Biochemist: The target is a glyoxalase-like domain-containing protein: MTADSETRYPDIEIYLAKAPVASLDKWLGTAIGAEPLAPAGKGKWRTRGRLAGGEIPVLLVERAADGFASLWFDSAETPWPDDAACARAAAMQLGSEVRCSLGGWQPGDEPDRFLRVLPDGREEEIHWPDSGH

The starting design is a 93-residue minibinder: SAKDFVKPAKKFLVEPLSKDFGNIKSVIRIFIKYFESGKISYKDFTKEDLEVLLEFANKVLREIENDPVVAERLDKDDAERMRSIVLEMLAKQ

Folding the sequences together gives this model.
């Protein structure tokens, strides 16, 4: 496997402005066949999805950065090829802002580049944490 | 190209690691790759640069030790390798 930023990501991570567990249970149940999120320590929740390609472990960390929760899918077998595809689905389904990294850092990259996705489909590249453009 | 590693390390020092796991992984792995291939050496860094990189590696290792989420997301062996390289470079200053 060559290091190609256009290939399917080995895992997916998105950041959710709002992460109500009931909404996540519904979305993840539909999207990846996940069981309801289970407490895994203070502000941490785990589940696993199941699709034809296998199990998809999931970790939710509340208030991971600037009030955003992080949602991490530890598998390449998600329905999404990359973070941005997942972020778009989440923003639509949860009705709130989602952010994701624009891919793995390479020498010369700005270290804080993120994609900001709004529920209505608008997207913009931002520098986070200052929420600047 | 030495500044390419110092700039993100400074950011990671002042932010929660949980915001940047993917980028942190990439910076550490590429730093090691560049060192092992000869693309970088102690000559490419000032002492001040190396002190920033050491502080970053130490923060990563400390958080791996103290936070199971960080330990699951970041590779301890990679962080230890980076720290070892930075210490070797500092010894040559």
């Amino acid at each position: 496997m060559t290091a190609d930023s256009e290939t399917r990501y080995p895992d997916i991570e998105i950041y959710l402005a709002k992460a109500p567990v009931a909404s996540l249970d519904k979305w993840l149940g539909t999207a990846i066949g996940a069981e309801p999120l289970a407490p895994a320590g203070k502000g941490k929740w785990r589940t696993r999805g199941r699709l034809a390609g296998g199990e998809i472990p999931v970790l939710l960390v509340e208030r991971a950065a600037d009030g955003f929760a992080s949602l991490w899918f530890d598998s390449a077998e998600t329905p999404w090829p990359d973070d941005a595809a997942c972020a778009r689905a989440a923003a639509m389904q949860l009705g709130s802002e989602v952010r994701c990294s624009l891919g793995g850092w390479q020498p010369g990259d700005e270290p804080d580049r993120f994609l900001r996705v709004l529920p209505d489909g608008r997207e913009e590249e931002i520098h986070w944490p200052d929420s600047g453009h | 190209s030495a500044k390419d590693f110092v700039k993100p390390a400074k950011k990671f020092l002042v932010e929660p690691l949980s915001k940047d796991f993917g980028n942190i992984k990439s910076v550490i792995r590429i730093f090691i790759k560049y060192f092992e291939s000869g693309k970088i050496s102690y000559k490419d860094f000032t002492k001040e640069d190396l002190e920033v990189l050491l502080e970053f590696a130490n923060k990563v290792l400390r958080e791996i030790e103290n936070d199971p989420v960080v330990a699951e997301r970041l590779d301890k062996d990679d962080a230890e390798r980076m720290r070892s390289i930075v210490l070797e470079m500092l010894a040559k200053q």

How does it sit on the target?

Structural biologist: Every structure here is modelled, and every effect on binding is predicted from those models rather than measured. The binder's first two helices lie against a target loop carrying W105, P107 and P111. Between those helices, binder S18 and K19 reach target Y15 and its neighbours. On helix 4, binder V69 rests on target K44, L59 and V61, while binder E72 and R73 form salt bridges with target R46 and E13.

Biochemist: What is the predicted verdict on the first step, V69Q?

Structural biologist: Unfavourable; binding goes down sharply. Valine fits against target L59, V61 and K44, whereas the glutamine variant cannot be placed reliably. A longer, polar side chain probably suits this largely greasy patch poorly. The starting design remains the running best.

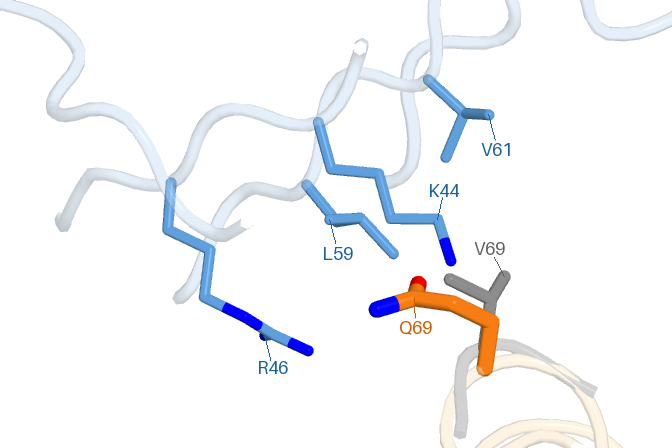
V69Q beside target K44, L59 and V61, with the old side chain gray, the new one orange and target residues blue. Only one of the repeated predictions is pictured each time, with dashes for its possible hydrogen bonds; the text counts only contacts that most of the models share.

Biochemist: Tell me whether D20Y+N23F leaves predicted binding better or worse than the running best.

Structural biologist: Far better. Binder D20, in the loop, only grazed the target; tyrosine lies against target P111, F114 and D130, hydrogen bonding to D112 and the D130 backbone. On helix 2, F23 gives up asparagine's backbone hydrogen bonds and sits against target W105 and P111. Burying aromatic rings and removing a negative charge near acidic residues could both help, though neither swap can take sole credit. Both carry forward.

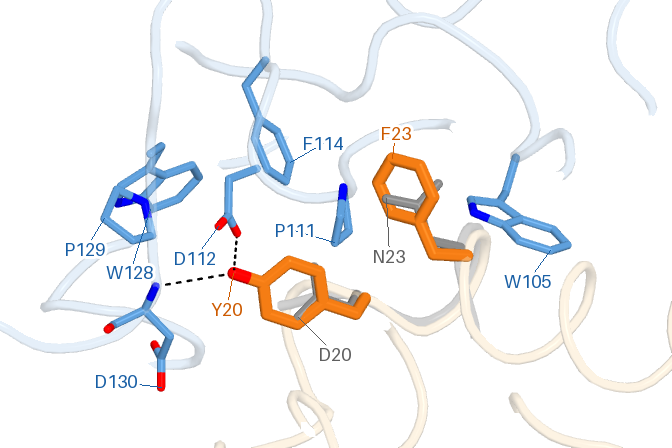
D20Y+N23F with target W105, P111, D112, F114 and D130.

Biochemist: Is the Y34N variant predicted to lose affinity?

Structural biologist: No, it is predicted to gain. Binder Y34 on helix 2 touched target P107, while asparagine makes no lasting contact. Binder D4 and F5 pick up target G108 and P107, and F5, V27 and I30 leave target W105. The helices may settle differently, but the contacts don't clearly explain the gain. Y34N joins the running best.

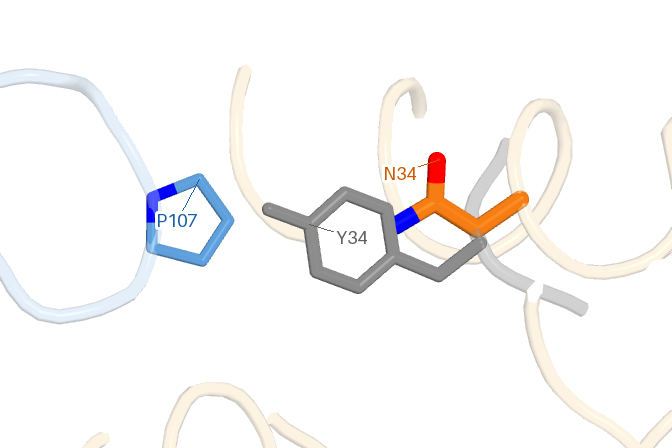
Y34N beside target P107.

Biochemist: Is K19L+G22M likely to harm binding?

Structural biologist: Yes, the predicted harm is large. Leucine keeps the loop lysine's contacts with target Y15, A65, F114 and W128 and adds P129. Methionine on helix 2 reaches target Y9 and G103, where glycine only brushed W105. The extra packing doesn't account for a loss; removing lysine's charge might, but the swaps are entangled.

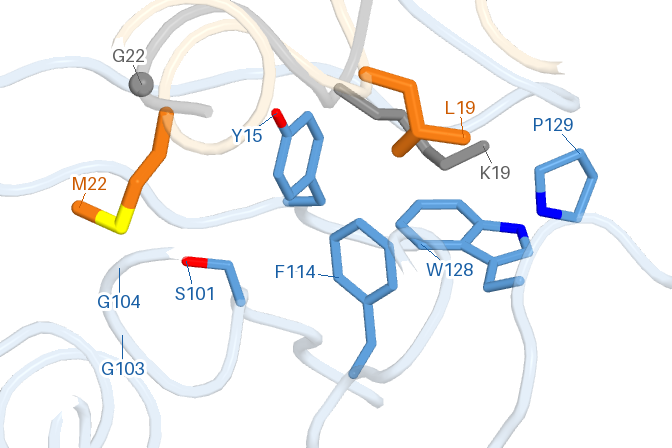
K19L+G22M with target Y15, G103, F114, W128 and P129.

Biochemist: Any predicted binding penalty from Y20W+F23M?

Structural biologist: Yes, a heavy one. Tryptophan touches target P111, D112 and F114 but lacks tyrosine's hydrogen bond to D112. Methionine still meets target W105 and P111, with a flexible chain in place of a flat ring. Either the missing hydroxyl or the missing ring could be responsible.

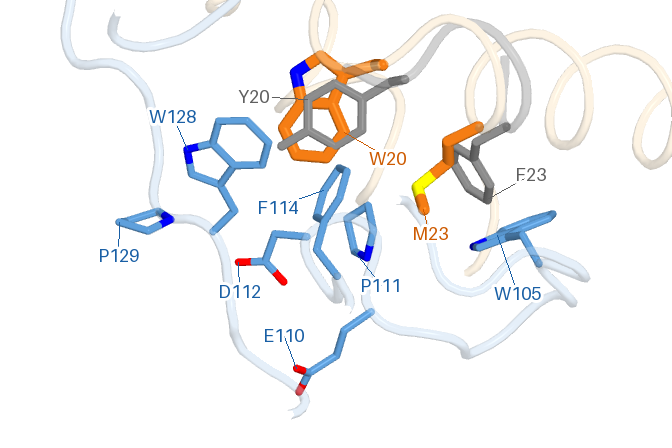
Y20W+F23M among target W105, P111, D112 and F114.

Biochemist: What verdict would you give F23N+K33E?

Structural biologist: Unfavourable; predicted binding falls a long way. Restoring asparagine brings a hydrogen bond to the target P111 backbone but forfeits the contact with W105. Binder position 33, also on helix 2, has no lasting contact either way. I suspect the lost ring, although added negative charge could also hurt against this acidic target.

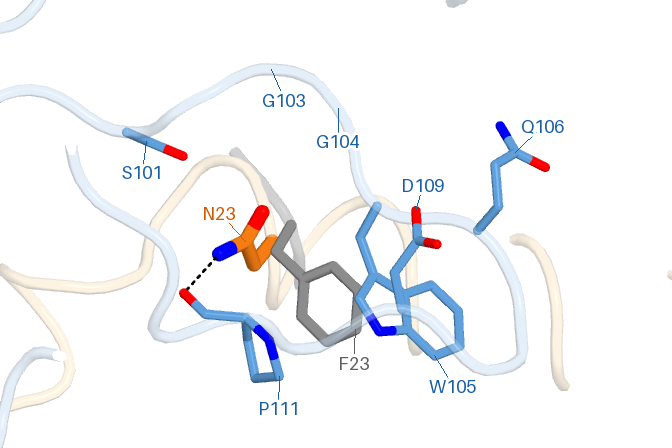
F23N with target W105, Q106 and P111.

Biochemist: Does S18G+K19I come out better or worse than the running best?

Structural biologist: Much worse, by prediction. Glycine loses serine's hydrogen bond to the target A64 backbone and only skims Y15. Isoleucine retains target Y15, F114 and W128 but loses A65. A more flexible binder loop, a branched side chain and the lost charge are all plausible costs.

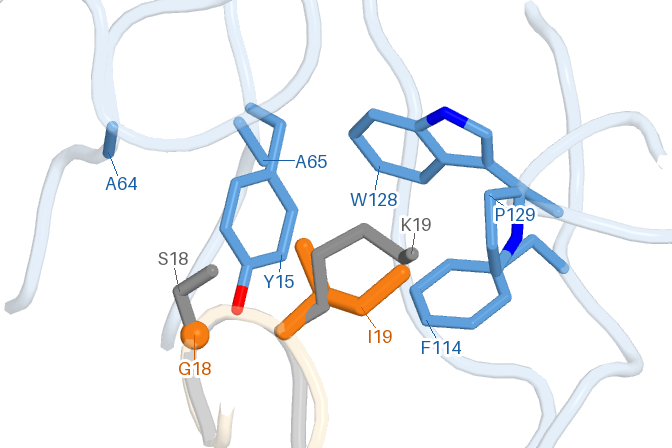
S18G+K19I near target Y15, A64, A65 and W128.

Biochemist: Does the K19F+I30F variant lose affinity?

Structural biologist: Yes, computed affinity drops. Binder F19 hydrogen bonds through its backbone to target Y15 and touches A65, D66, W128 and P129, but leaves F114. On helix 2, F30 adds target W105 to isoleucine's Q106 and P107. The rings reach new partners without a net benefit, and this step alone can't assign the blame.

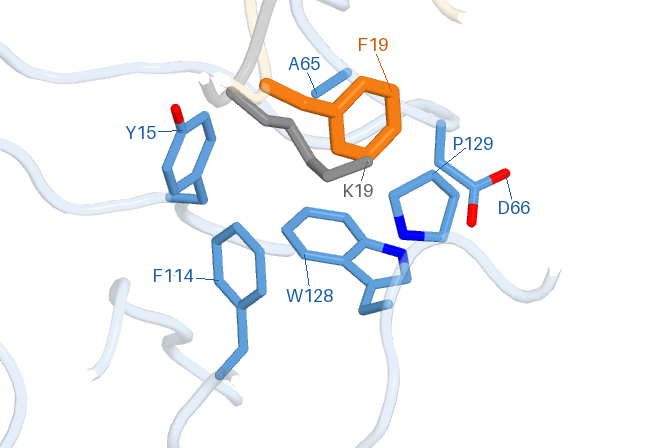
K19F with target Y15, A65, D66, W128 and P129.

Biochemist: Any binding penalty from F23V+R73W?

Structural biologist: Yes, a large one is predicted. The smaller valine touches target W105 but no longer P111. Tryptophan on helix 4 lies against target E13, L59 and W72, yet cannot reproduce arginine's salt bridge to E13. Both patches may be weakened at once.

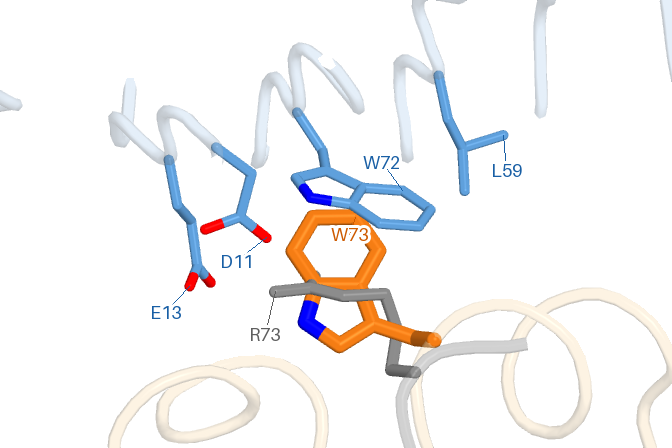
R73W beside target E13, L59 and W72.

Biochemist: And your verdict on R73Q?

Structural biologist: Unfavourable; modelled binding drops steeply. Arginine paired with target E13 and leaned on W72, and with glutamine the binder finds no convincing position. Since this swap comes alone, it suggests that arginine's charge, its reach or both matter here.

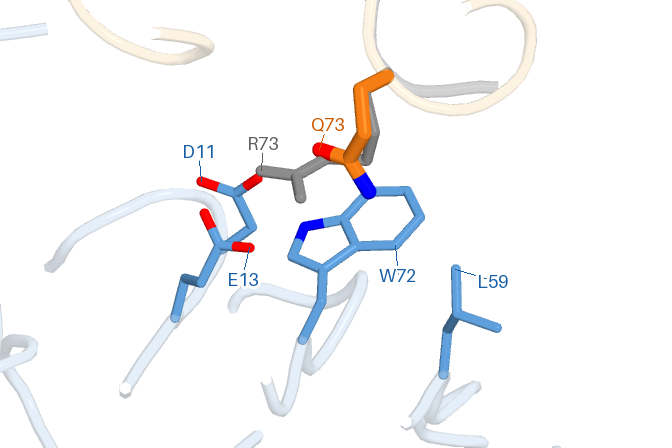
R73Q with target D11, E13, L59 and W72.

Biochemist: Tell me whether F23Y+I30L does better or worse than the running best.

Structural biologist: Far worse in the prediction. Binder F23 sat against target W105 and P111, and binder I30 against Q106 and P107. The variant's placement is too uncertain to read new contacts. There may be no room for tyrosine's hydroxyl, though leucine's different branching could contribute.

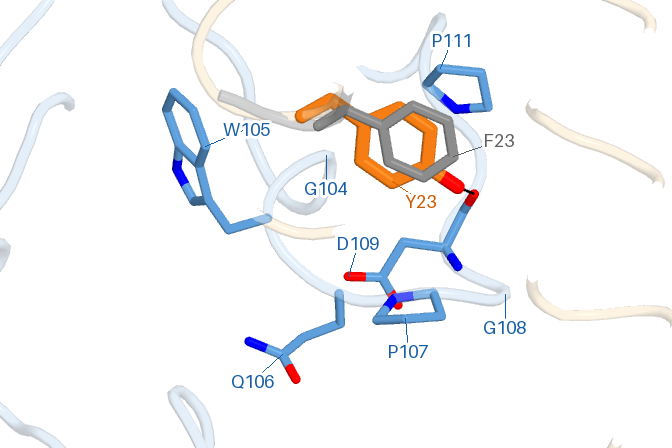
F23Y near target W105, Q106, P107 and P111.

Biochemist: Does K19F on its own lose affinity?

Structural biologist: Yes, predicted affinity is lost, so the earlier decline didn't require I30F. The ring again gains target D66 and P129 and leaves F114, while binder Y20 loses its hydrogen bond to target D112. A bulky, neutral group may suit this acid-rimmed site less well than lysine.

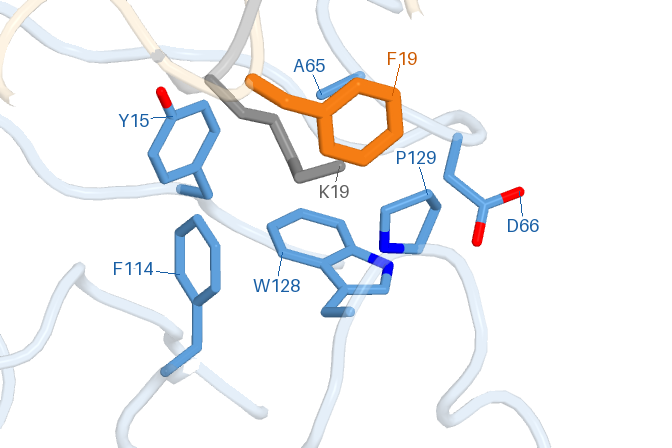
K19F among target Y15, D66, F114, W128 and P129.

Biochemist: Is Y20R+F23Q likely to be harmful?

Structural biologist: Yes, it is expected to harm binding severely. The aromatic rings that covered target P111 and W105 become flexible polar chains, and the hydroxyl that bonded to target D112 goes too. No dependable arrangement emerges. Apparently a positive charge near the target's acids cannot make up for losing both rings.

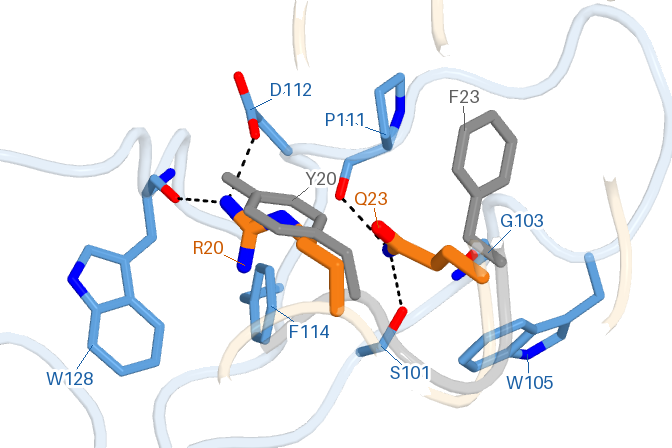
Y20R+F23Q with target W105, P111, D112 and F114.

Biochemist: Does K19M carry any binding penalty?

Structural biologist: Yes, a penalty is predicted. Methionine keeps target A65, F114 and W128, exchanging Y15 for P129. It is unbranched like lysine but uncharged, so I infer that the amino group matters, even though binder K19 has no steady salt bridge in the running best.

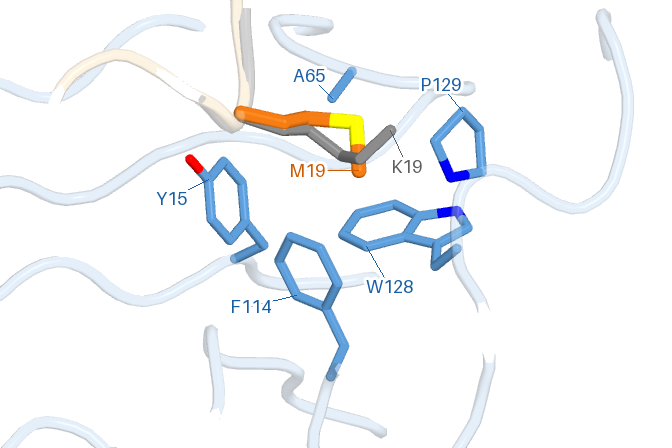
K19M beside target Y15, A65, F114, W128 and P129.

Biochemist: How would you judge K19P+F23K?

Structural biologist: Unfavourable; computed binding goes far down. The old side chains engaged the target's Y15 and W105 patches, and the variant has no trustworthy fit. Proline may distort the binder loop, while lysine would bring a charge to where a ring met target W105 and P111.

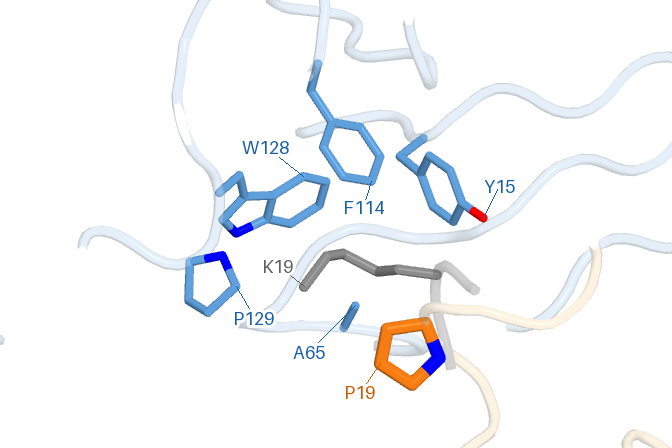
K19P with target Y15, A65, F114 and W128.

Biochemist: Is F5Y expected to bind better or worse than the running best?

Structural biologist: Worse, as modelled. This helix 1 residue moves from target P107 to W105. Binder V27 and I30 also regain target W105, while binder V69 loses target V61. That partly reverses the rearrangement seen with Y34N, hinting that the hydroxyl encourages a less favourable seating.

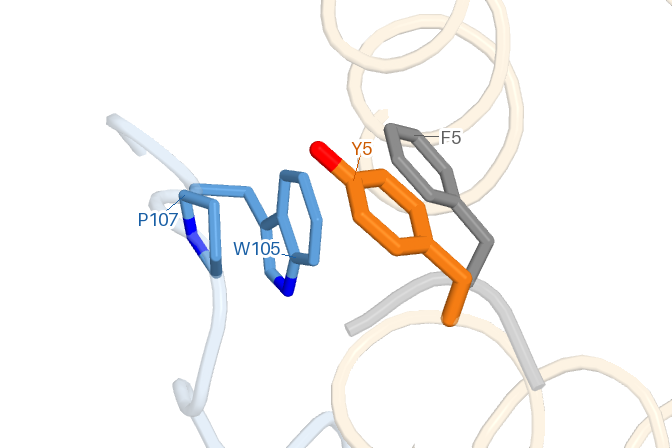
F5Y beside target W105 and P107.

Biochemist: Does the K11N+E72Y variant lose affinity?

Structural biologist: Yes, the predicted loss is large. On helix 1, asparagine keeps target P111 but loses lysine's salt bridge to D112. On helix 4, tyrosine stays on target W72 and replaces a like-charge approach to D74 with a hydrogen bond, but gives up the salt bridge to R46. The lost charge pairs probably outweigh that relief.

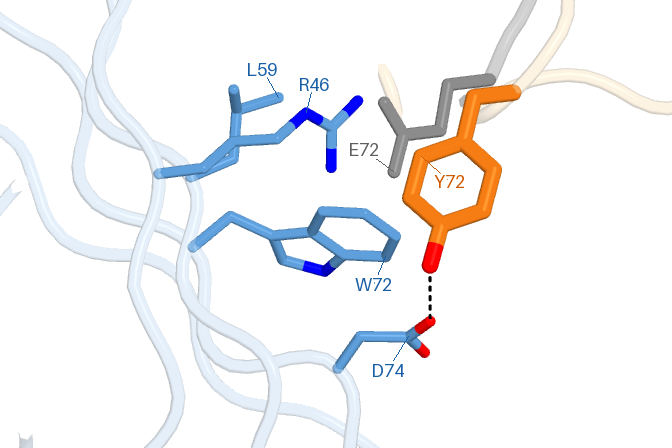
E72Y with target R46, W72 and D74.

Biochemist: Is K11R+G22R likely to be harmful to binding?

Structural biologist: No, it is predicted to be beneficial. Binder R11 keeps the salt bridge to target D112, though it leaves P111. Where glycine scarcely reached target W105, R22 lies against it and forms salt bridges with target D11 and D83. Those new pairings are an appealing explanation, but neither swap appears alone. Both enter the running best.

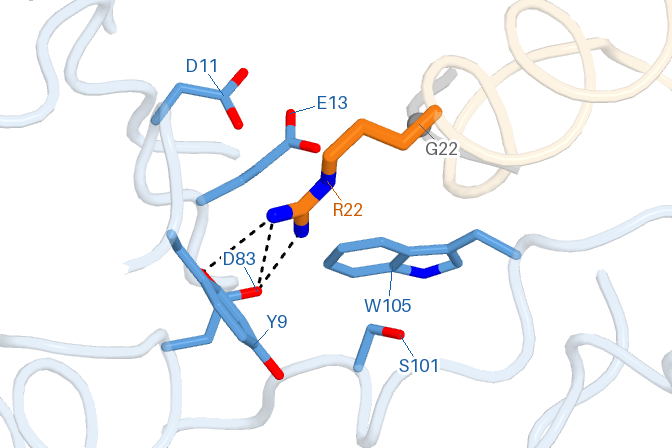
G22R among target D11, D83 and W105.

Biochemist: Which design is best overall?

Structural biologist: The one carrying K11R+D20Y+G22R+N23F+Y34N. It is predicted to bind far better than the start, with a confidently modelled interface. Its sequence is: SAKDFVKPAKRFLVEPLSKYFRFIKSVIRIFIKNFESGKISYKDFTKEDLEVLLEFANKVLREIENDPVVAERLDKDDAERMRSIVLEMLAKQ

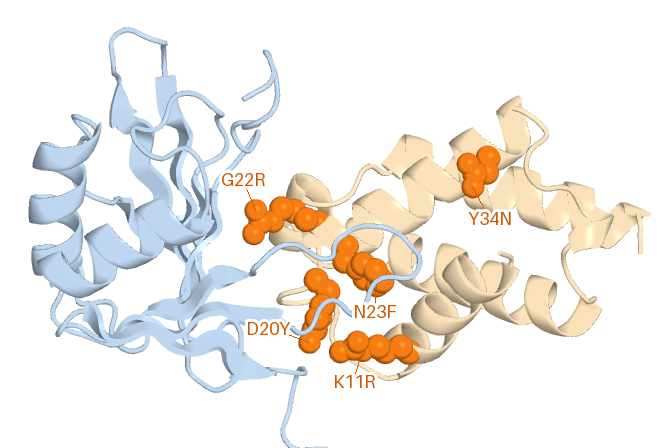
The final complex, with the target pale blue, the binder pale orange and side chains that differ from the start as orange spheres.

Biochemist: So what does this target want from a binder?

Structural biologist: The predictions favour aromatic rings against the target's W105 and P111 loop, surrounded by positive side chains that meet its acids. On the binder, that means tyrosine at 20, able to hydrogen bond to target D112, and phenylalanine at 23. Every variant replacing either ring fares far worse, although each involves paired swaps. Arginines at binder 11, 22 and 73 supply the charges, the first for target D112, the second for D11 and D83, and the third for E13.

Binder 19 is best left as lysine, which in the final model lies among target Y15, F114 and W128 and hydrogen bonds to the W128 and P129 backbone. On helix 4, the predictions favour a small hydrophobic valine at 69 and, less certainly, glutamate at 72 for target R46. Binder 5 prefers phenylalanine to tyrosine, and 34 needs no direct contact.

They argue against hydrophobic replacements at binder 19, glutamine at 69 or 73, and trading salt bridges for bulk. Touching more of this target does not by itself improve predicted binding; the side chain's chemistry has to suit the patch it meets.